Scientist: The target is the 3-keto-5-aminohexanoate cleavage protein from Actinomycetes: MLLTVCVNGARNPEDHPALVADPAIVAADAARAIAAGAGEVHVHAKRPGGRDSLRAEDVARWLGAFRAALPGVRIGLTTGAWAAGSPEERLAQVRSWEALPDLVSVNWHEEGADELAELLLERGVEVEAGLWSPAAARAWARSPLAPGCHRALVELPDLPAGEIRPAAEAVLVELAAAPRRPPVLLHGEERSTWTATLLALEMGLGTRIGLEDTLTLPDGTRAASNAELVERCLDFLGIDPSAMPS

The starting nanobody, numbered sequentially along its chain, is: EVQLVESGGGLVQPGGSLRLSCAASGFTVSKYNMYWVRQAPGKGLEWVSEIFFFIPFNKYADSVEGRFTISRDNAKNTLYLQMNSLRPEDTAVYYCAKGPQGTWFYDIEDLSRGQGTLVTVSS

Structure prediction before any mutation:
């Protein structure tokens, strides 16, 4: 089972002590999560003030810190529309990157997703398709870029317990109907988080865990770190950490 | 050990119906994606139908959609293919196959399958 650790996200720095704008500190936290059993890292690059950034200088600073702390680990970045003022600005900022990640998530419901993904693929960066709805999954499956994408990420928003499985199934049906099936990760935010990890295991999919998605453990208590979230995820799923791929 | 035993094949006239069965042992059918594949005389394997264990969705090849129905009976650990409005081009050896664990992408030639059951559609 592939497990990605999503170390920070777009959360406010006040939400948790690990959500700092210092890339060396966050990279050290990510290294502990990798040592705990995660196989890949997903991170949001930040401005010095702590806001999400797609600026080339911020991306380079964050990638530099992560590659130094995590040699040989695949580093994934976001390209979420909230980090730029427009689809055109987002595309221009990404075009200006000189330091490149291994992988970039692209939300397929966002305007300009196809253009952004095409630019990244031409630059030799792998694309993870962020799929938050059945409509996004249909749009991605119909895109001529879908065969070139590295994988699909089925993303569940914060949902009441009875809605989580139906939401995952609705997205997965659209992917199952497509002529090609990529590797898939399934994850959720907040109330969806722990249930999504169980569904991913049951369904034979990869998953994701980290402070981006939840600040709490399965028992509702506060998570101390990304490493604790990874450890508790493996325990929650009944997986021996030594059985995890490296 | 994993075993798949297909049955229900035979000679049928065009427009007729048959129901194929696949008795599984050594694993729980409801925990895997399951498949019907077929091989016409002198041809390669053709994917026919898939039933997913984790979503309520059945998929069919275009050539059989609307005529064939895949189903499973979890209490009997058995997979079925109901074949209606049969045509001469449906003549083939039909195999059921078990999907791999941990992925939903595969090459159909790599799937574990049974010995097959012959369906002949002829006047």
């Amino acid at each position: 089972m592939l497990l990605t650790v999503c170390v920070n996200g777009a959360r406010n720095p006040e939400d948790h002590p690990a959500l700092v704008a210092d890339p060396a500190i966050v990279a050290a936290d990510a290294a502990r999560a990798i040592a705990a059993g995660a196989g890949e890292v997903h991170v949001h690059a930040k401005r010095p003030g702590g806001r999400d950034s797609l600026r080339a200088e911020d991306v380079a600073r964050w990638l530099g810190a992560f590659r130094a702390a995590l040699p040989g680990v695949r580093i994934g970045l976001t390209t979420g529309a909230w980090a730029a003022g427009s689809p055109e600005e987002r595309l221009a900022q990404v075009r200006s990157w000189e330091a490149l990640p291994d992988l970039v998530s692209v939300n397929w419901h966002e305007e300009g997703a196809d253009e952004l993904a095409e630019l990244l693929l031409e630059r030799g960066v792998e694309v993870e398709a962020g799929l938050w709805s059945p409509a996004a999954a249909r749009a991605w499956a119909r895109s001529p870029l879908a065969p070139g994408c590295h994988r699909a990420l089925v993303e569940l928003p914060d949902l009441p317990a009875g809605e989580i499985r139906p939401a995952a199934e609705a997205v997965l049906v659209e992917l199952a109907a497509a002529p090609r099936r990529p590797p898939v990760l399934l994850h959720g935010e907040e109330r969806s988080t722990w249930t999504a990890t169980l569904l991913a295991l049951e369904m034979g999919l990869g998953t994701r865990i980290g402070l981006e998605d939840t600040l709490t453990l399965p028992d509702g208590t506060r998570a101390a770190s990304n490493a604790e979230l990874v450890e508790r995820c493996l325990d929650f799923l009944g997986i021996d950490p030594s059985a995890m791929p490296s | 050990e994993v075993q798949l035993v297909e049955s229900g094949g035979g000679l049928v006239q065009p427009g007729g119906s048959l129901r194929l069965s696949c008795a599984a042992s050594g694993f729980t059918v409801s925990k895997y994606n399951m498949y019907w594949v077929r091989q016409a005389p002198g041809k390669g394997l053709e994917w026919v139908s898939e039933i997913f264990f984790f979503i309520p969705f059945n998929k069919y090849a275009d050539s059989v959609e609307g005529r064939f129905t895949i189903s499973r009976d979890n209490a009997k650990n058995t997979l079925y293919l109901q074949m209606n409005s049969l045509r001469p081009e449906d003549t083939a050896v039909y195999y059921c196959a078990k999907g791999p664990q941990g992925t939903w992408f595969y090459d159909i030639e790599d799937l574990s399958r049974g010995q097959g059951t012959l369906v002949t559609v002829s006047s």

Colleague: All structures and changes in binding here are a computational model's predictions, not measurements.

Scientist: What do Phe53Ser and Phe54Tyr in the binder's CDR2 do, together with Gly102Ala in CDR3?

Colleague: The mutant ranks better and becomes the running best. Ser53 gives up contact with target Met203. Tyr54 loses target Leu172 but stays against Met203, hydrogen-bonds to its backbone, and uses its own backbone to bond with target Arg165. Ala102 forms a backbone hydrogen bond with target Gly204. These bonds may help, though no mutation is isolated.

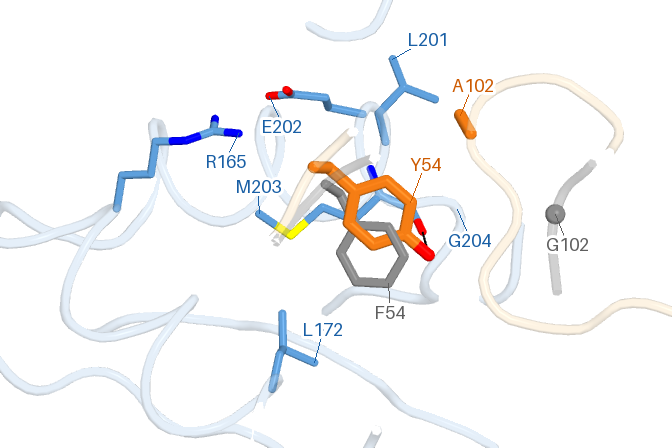
Phe54Tyr and Gly102Ala near target Arg165, Met203 and Gly204, with old side chains gray, new ones orange and target residues blue. In every panel, a dashed line is a polar contact in that particular model; only those that persist from model to model count as bonds in the text.

Scientist: And Pro100Glu, Gln101Pro and Thr103Gln in CDR3?

Colleague: That ranks better, so all three carry forward. Positions 100 and 101 have no lasting target contact before or after, and 103 still only grazes target Met203 and Gly204. Binder Ala102 even loses its hydrogen bond, so the contacts don't explain the gain.

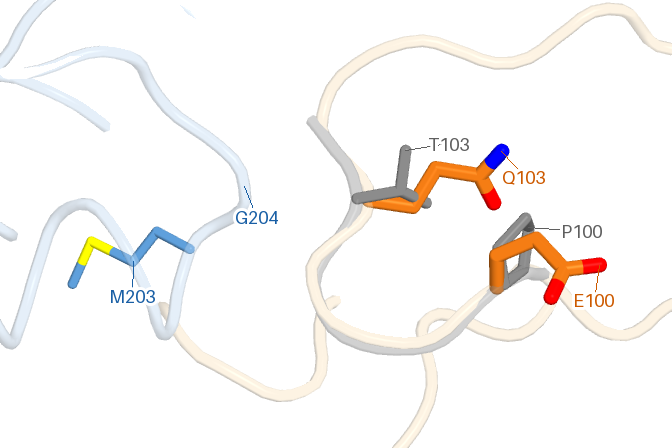
Thr103Gln and Pro100Glu, with target Met203 and Gly204.

Scientist: What about Tyr106Phe and Asp110Gly in the same loop?

Colleague: The pair ranks better and joins the running best. Position 106 sheds a hydroxyl and still brushes target Arg181, while 110 sheds a negative charge and still makes no steady contact. The interface offers no clear reason.

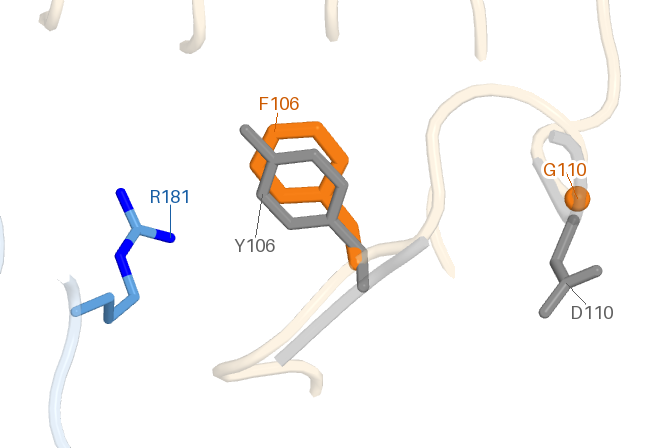
Tyr106Phe and Asp110Gly, with target Arg181.

Scientist: How do Pro56Asn, Lys59Val and Trp104Leu fare?

Colleague: They rank far worse, and the mutant can't be placed reliably. In the running best, Pro56 rests on target Glu169, and Lys59 hydrogen-bonds to the backbone of target Ala176 and Ala178. Trp104 nestles among target Leu172, Leu175, Ala176, Arg181, Val184 and Leu205. Leucine may underfill that largely hydrophobic site, and valine's side chain cannot donate hydrogen bonds.

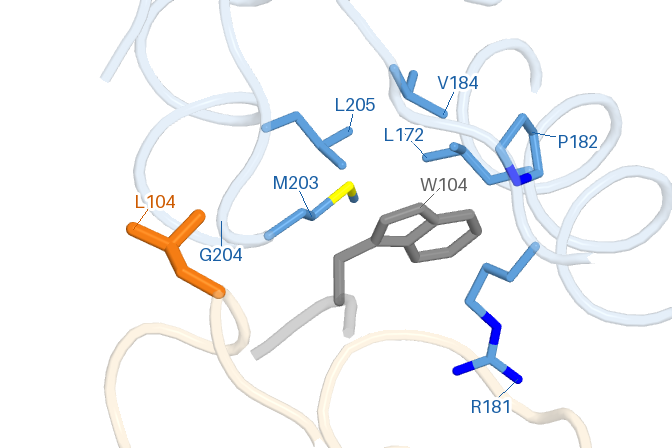
Trp104Leu overlaid on the earlier pose, near target Leu172, Arg181, Val184 and Leu205.

Scientist: Suppose the mutations are Pro56Leu, Lys59Trp and Gln103Val?

Colleague: That mutant ranks far worse, with no trustworthy pose. Gln103 only skims target Met203, so I suspect the CDR2 changes more. Proline may hold the loop's shape beside target Glu169, and bulky tryptophan is unlikely to reach backbone carbonyls as a flexible lysine does.

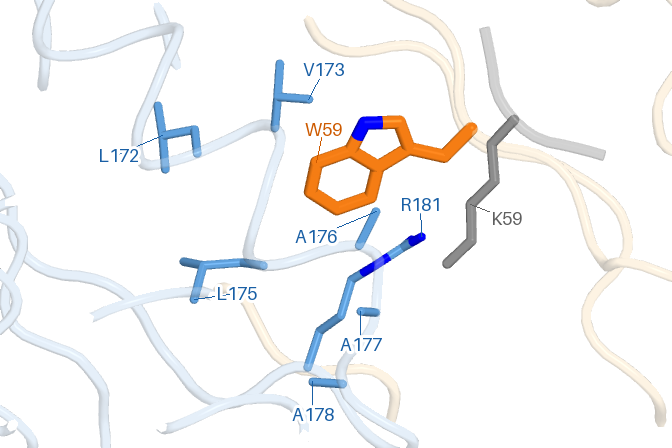
Lys59Trp near target Ala176, Ala177, Ala178 and Arg181.

Scientist: What happens with Phe57Asn, Phe105Ala and Phe106Gln?

Colleague: It ranks far worse, and its placement is uncertain. Binder Phe57 normally covers Val173, Ala176 and Ala177 on a target helix, while Phe105 lies along the target loop at Arg181, Pro182 and Pro183. Phe106 is peripheral. Removing all three rings probably sacrifices much nonpolar packing.

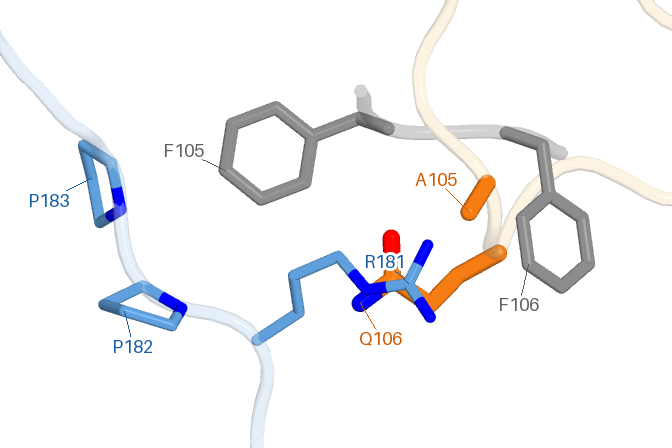
Phe105Ala and Phe106Gln overlaid on the earlier pose, with target Arg181, Pro182 and Pro183.

Scientist: And Val29Phe in CDR1, with Ala102Gly and Phe105Tyr?

Colleague: This one ranks worse. Tyr105 keeps the old ring's contacts and adds hydrogen bonds to the backbone of target Arg181 and Pro182. Gly102 regains the backbone bond to target Gly204, and position 29 has no steady contact either way. The contacts don't account for the drop, but they show that extra hydrogen bonds needn't improve a design.

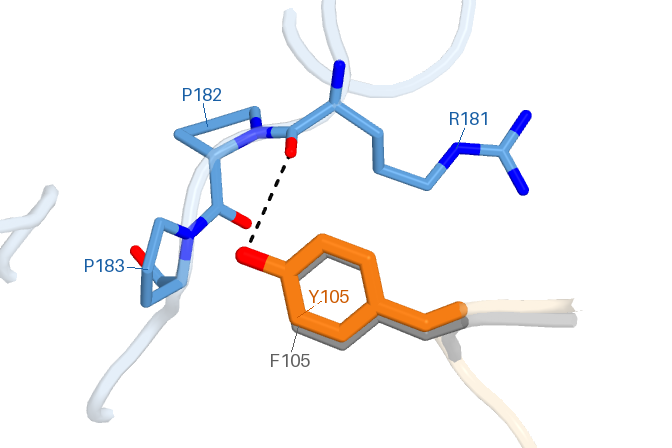
Phe105Tyr beside target Arg181, Pro182 and Pro183.

Scientist: Where do Phe52Leu, Phe57Glu and Phe106Tyr land?

Colleague: They rank far worse, leaving no dependable pose. Binder Phe52 had pressed against target Ala176 and Arg181, and leucine offers less surface. Glu57 would bring a charge to the nonpolar patch around target Val173, which is probably costly. Tyr106 simply restores the starting residue.

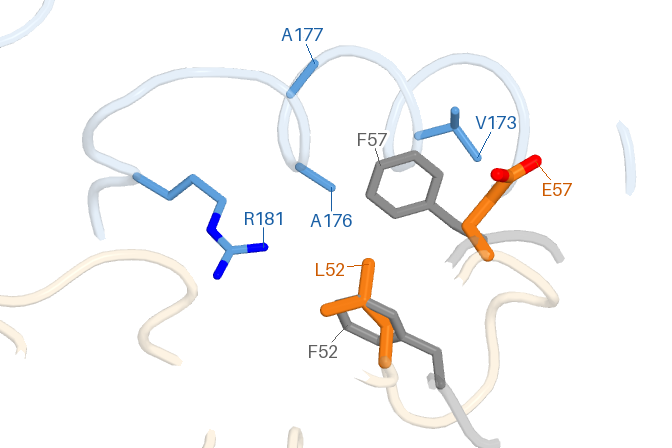
Phe57Glu and Phe52Leu near target Val173, Ala176, Ala177 and Arg181.

Scientist: What do Ile55Leu and Trp104Tyr give?

Colleague: A mutant that ranks far worse and has no convincing placement. Ile55 had fitted against target Glu169, Leu172 and Val173, and leucine branches differently. Trp104 had combined broad packing with a hydrogen bond to the backbone of target Pro182. Tyrosine's smaller ring may be unable to do both.

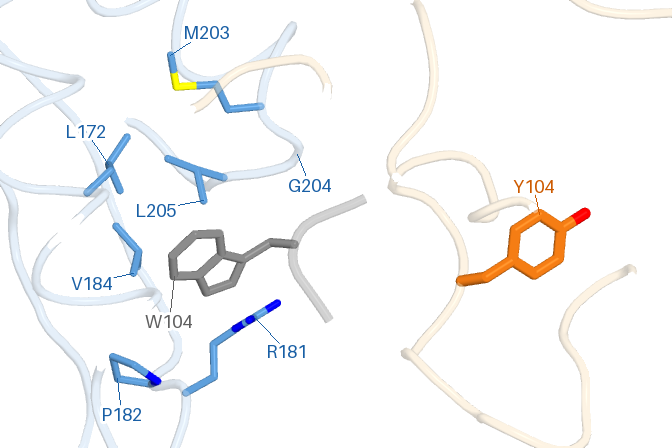
Trp104Tyr overlaid on the earlier pose, near target Leu172, Pro182, Val184 and Leu205.

Scientist: How about Glu50Asp, Pro56Asn and Lys59Trp?

Colleague: Together they rank far worse, and the pose is unresolved. Binder Glu50 forms a salt bridge with target Arg181, which the shorter aspartate may struggle to reach. But the proline and the lysine's hydrogen bonds go too, so the blame can't be divided.

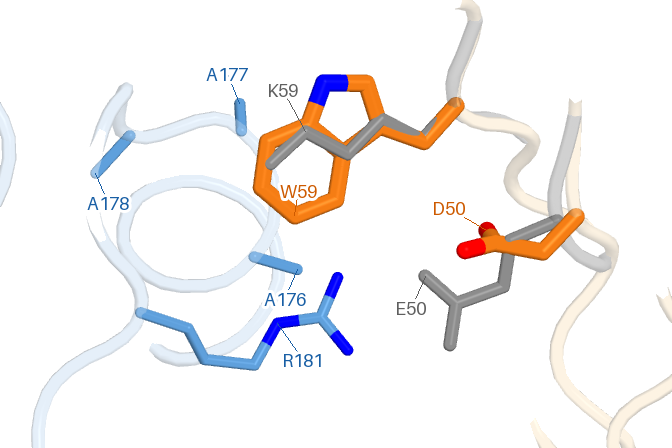
Lys59Trp and Glu50Asp overlaid on the earlier pose, near target Ala176, Ala178 and Arg181.

Scientist: And Tyr54Ser, Ile55Leu and Phe105Val?

Colleague: The result ranks worse. Ser54 still touches target Met203 but trades its earlier hydrogen bonds for one to target Glu202. Leu55 exchanges target Val173 for Met203, and Val105 hardly reaches the target loop. Thinner packing may be the cost. Since Leu55 allows a pose here, Trp104Tyr looks the likelier culprit in their earlier pairing.

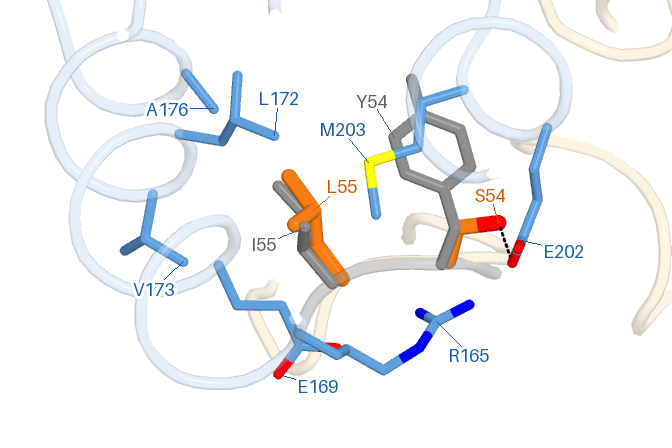
Ile55Leu and Tyr54Ser near target Glu169, Leu172, Val173, Glu202 and Met203.

Scientist: What comes of Pro56Gln with Trp104Tyr?

Colleague: That ranks far worse. Gln56 loses the contact with target Glu169, and of the tryptophan's partners, Tyr104 retains only target Arg181. Binder Tyr54 also loses its hydrogen bonds. This supports a need for tryptophan, though it never changes alone.

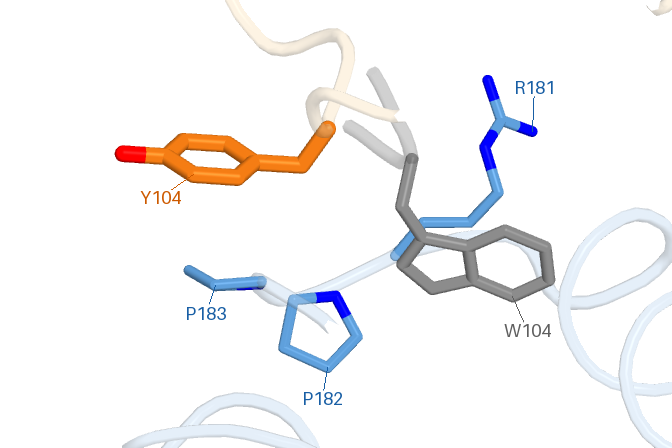
Trp104Tyr with the old binder overlaid on the new pose, beside target Arg181, Pro182 and Pro183.

Scientist: How does the mutant with Ile55Val, Ala102Gly and Phe105Trp compare?

Colleague: It ranks far worse, and the binder shifts. Val55 loses target Glu169 and gains Ala176, Gly102 only grazes target Pro183, and Trp105 moves to target Pro179, Arg180 and Arg181. Despite some new contacts elsewhere, binder Tyr54's hydrogen bonds and Pro56's packing disappear. Perhaps the altered side-chain sizes pull the loops out of register.

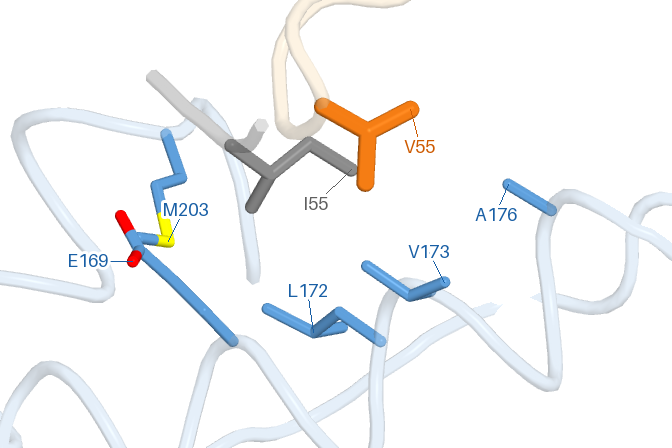
Ile55Val near target Glu169, Leu172, Val173 and Ala176.

Scientist: And Phe52Leu, Ala102Asp and Phe105Ile?

Colleague: Those rank far worse. Leu52 scarcely meets target Ala176 and Arg181, and Ile105 keeps the target's Pro182 and Pro183 but loses Arg181. Asp102 adds a charge with only a glancing contact at target Gly204. Binder Trp104 loses its backbone bond to Arg181, and Tyr54 its bond to target Met203. The flat rings probably enclose the arginine better than branched side chains do.

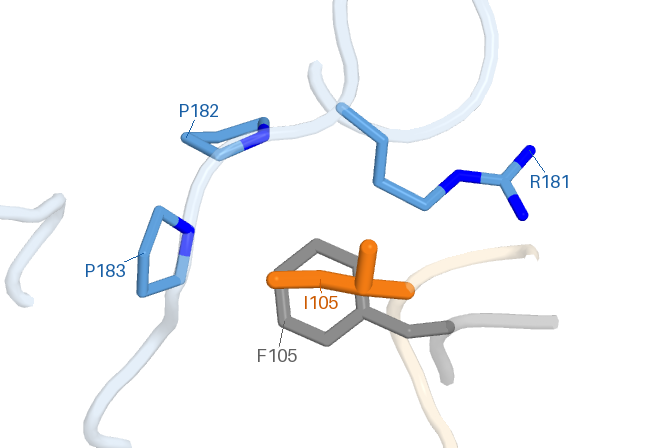
Phe105Ile beside target Arg181, Pro182 and Pro183.

Scientist: Which design is best overall?

Colleague: The one carrying Phe53Ser, Phe54Tyr, Pro100Glu, Gln101Pro, Gly102Ala, Thr103Gln, Tyr106Phe and Asp110Gly. It ranks far better than the start, with a confidently predicted interface: EVQLVESGGGLVQPGGSLRLSCAASGFTVSKYNMYWVRQAPGKGLEWVSEIFSYIPFNKYADSVEGRFTISRDNAKNTLYLQMNSLRPEDTAVYYCAKGEPAQWFFDIEGLSRGQGTLVTVSS

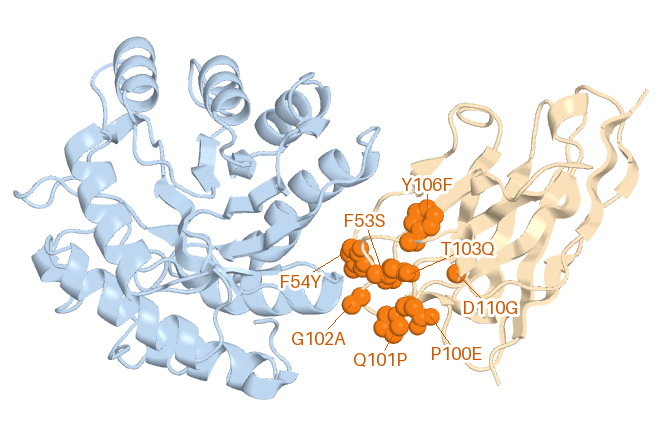
The final complex, with the target pale blue, the binder pale orange and side chains that differ from the start as orange spheres.

Scientist: So what does this target want from a binder?

Colleague: The predictions favor tryptophan at binder position 104, in the hydrophobic site around target Leu172 and Val184. Along the target helix they favor the binder's nonpolar Ile55, Pro56 and Phe57, with Lys59 bonding to the backbone at its end. Around target Arg181 they favor binder Glu50 for charge and Phe52 and Phe105 for packing, while binder Tyr54 supplies hydrogen bonds at target Arg165 and Met203.

The gains come from mutants that leave the central packing intact and alter its edges. Because mutations come in groups, each preference is an inference, but the predictions argue against shrinking the central aromatics, enlarging Phe105, making position 57 polar, or replacing Pro56 and Lys59.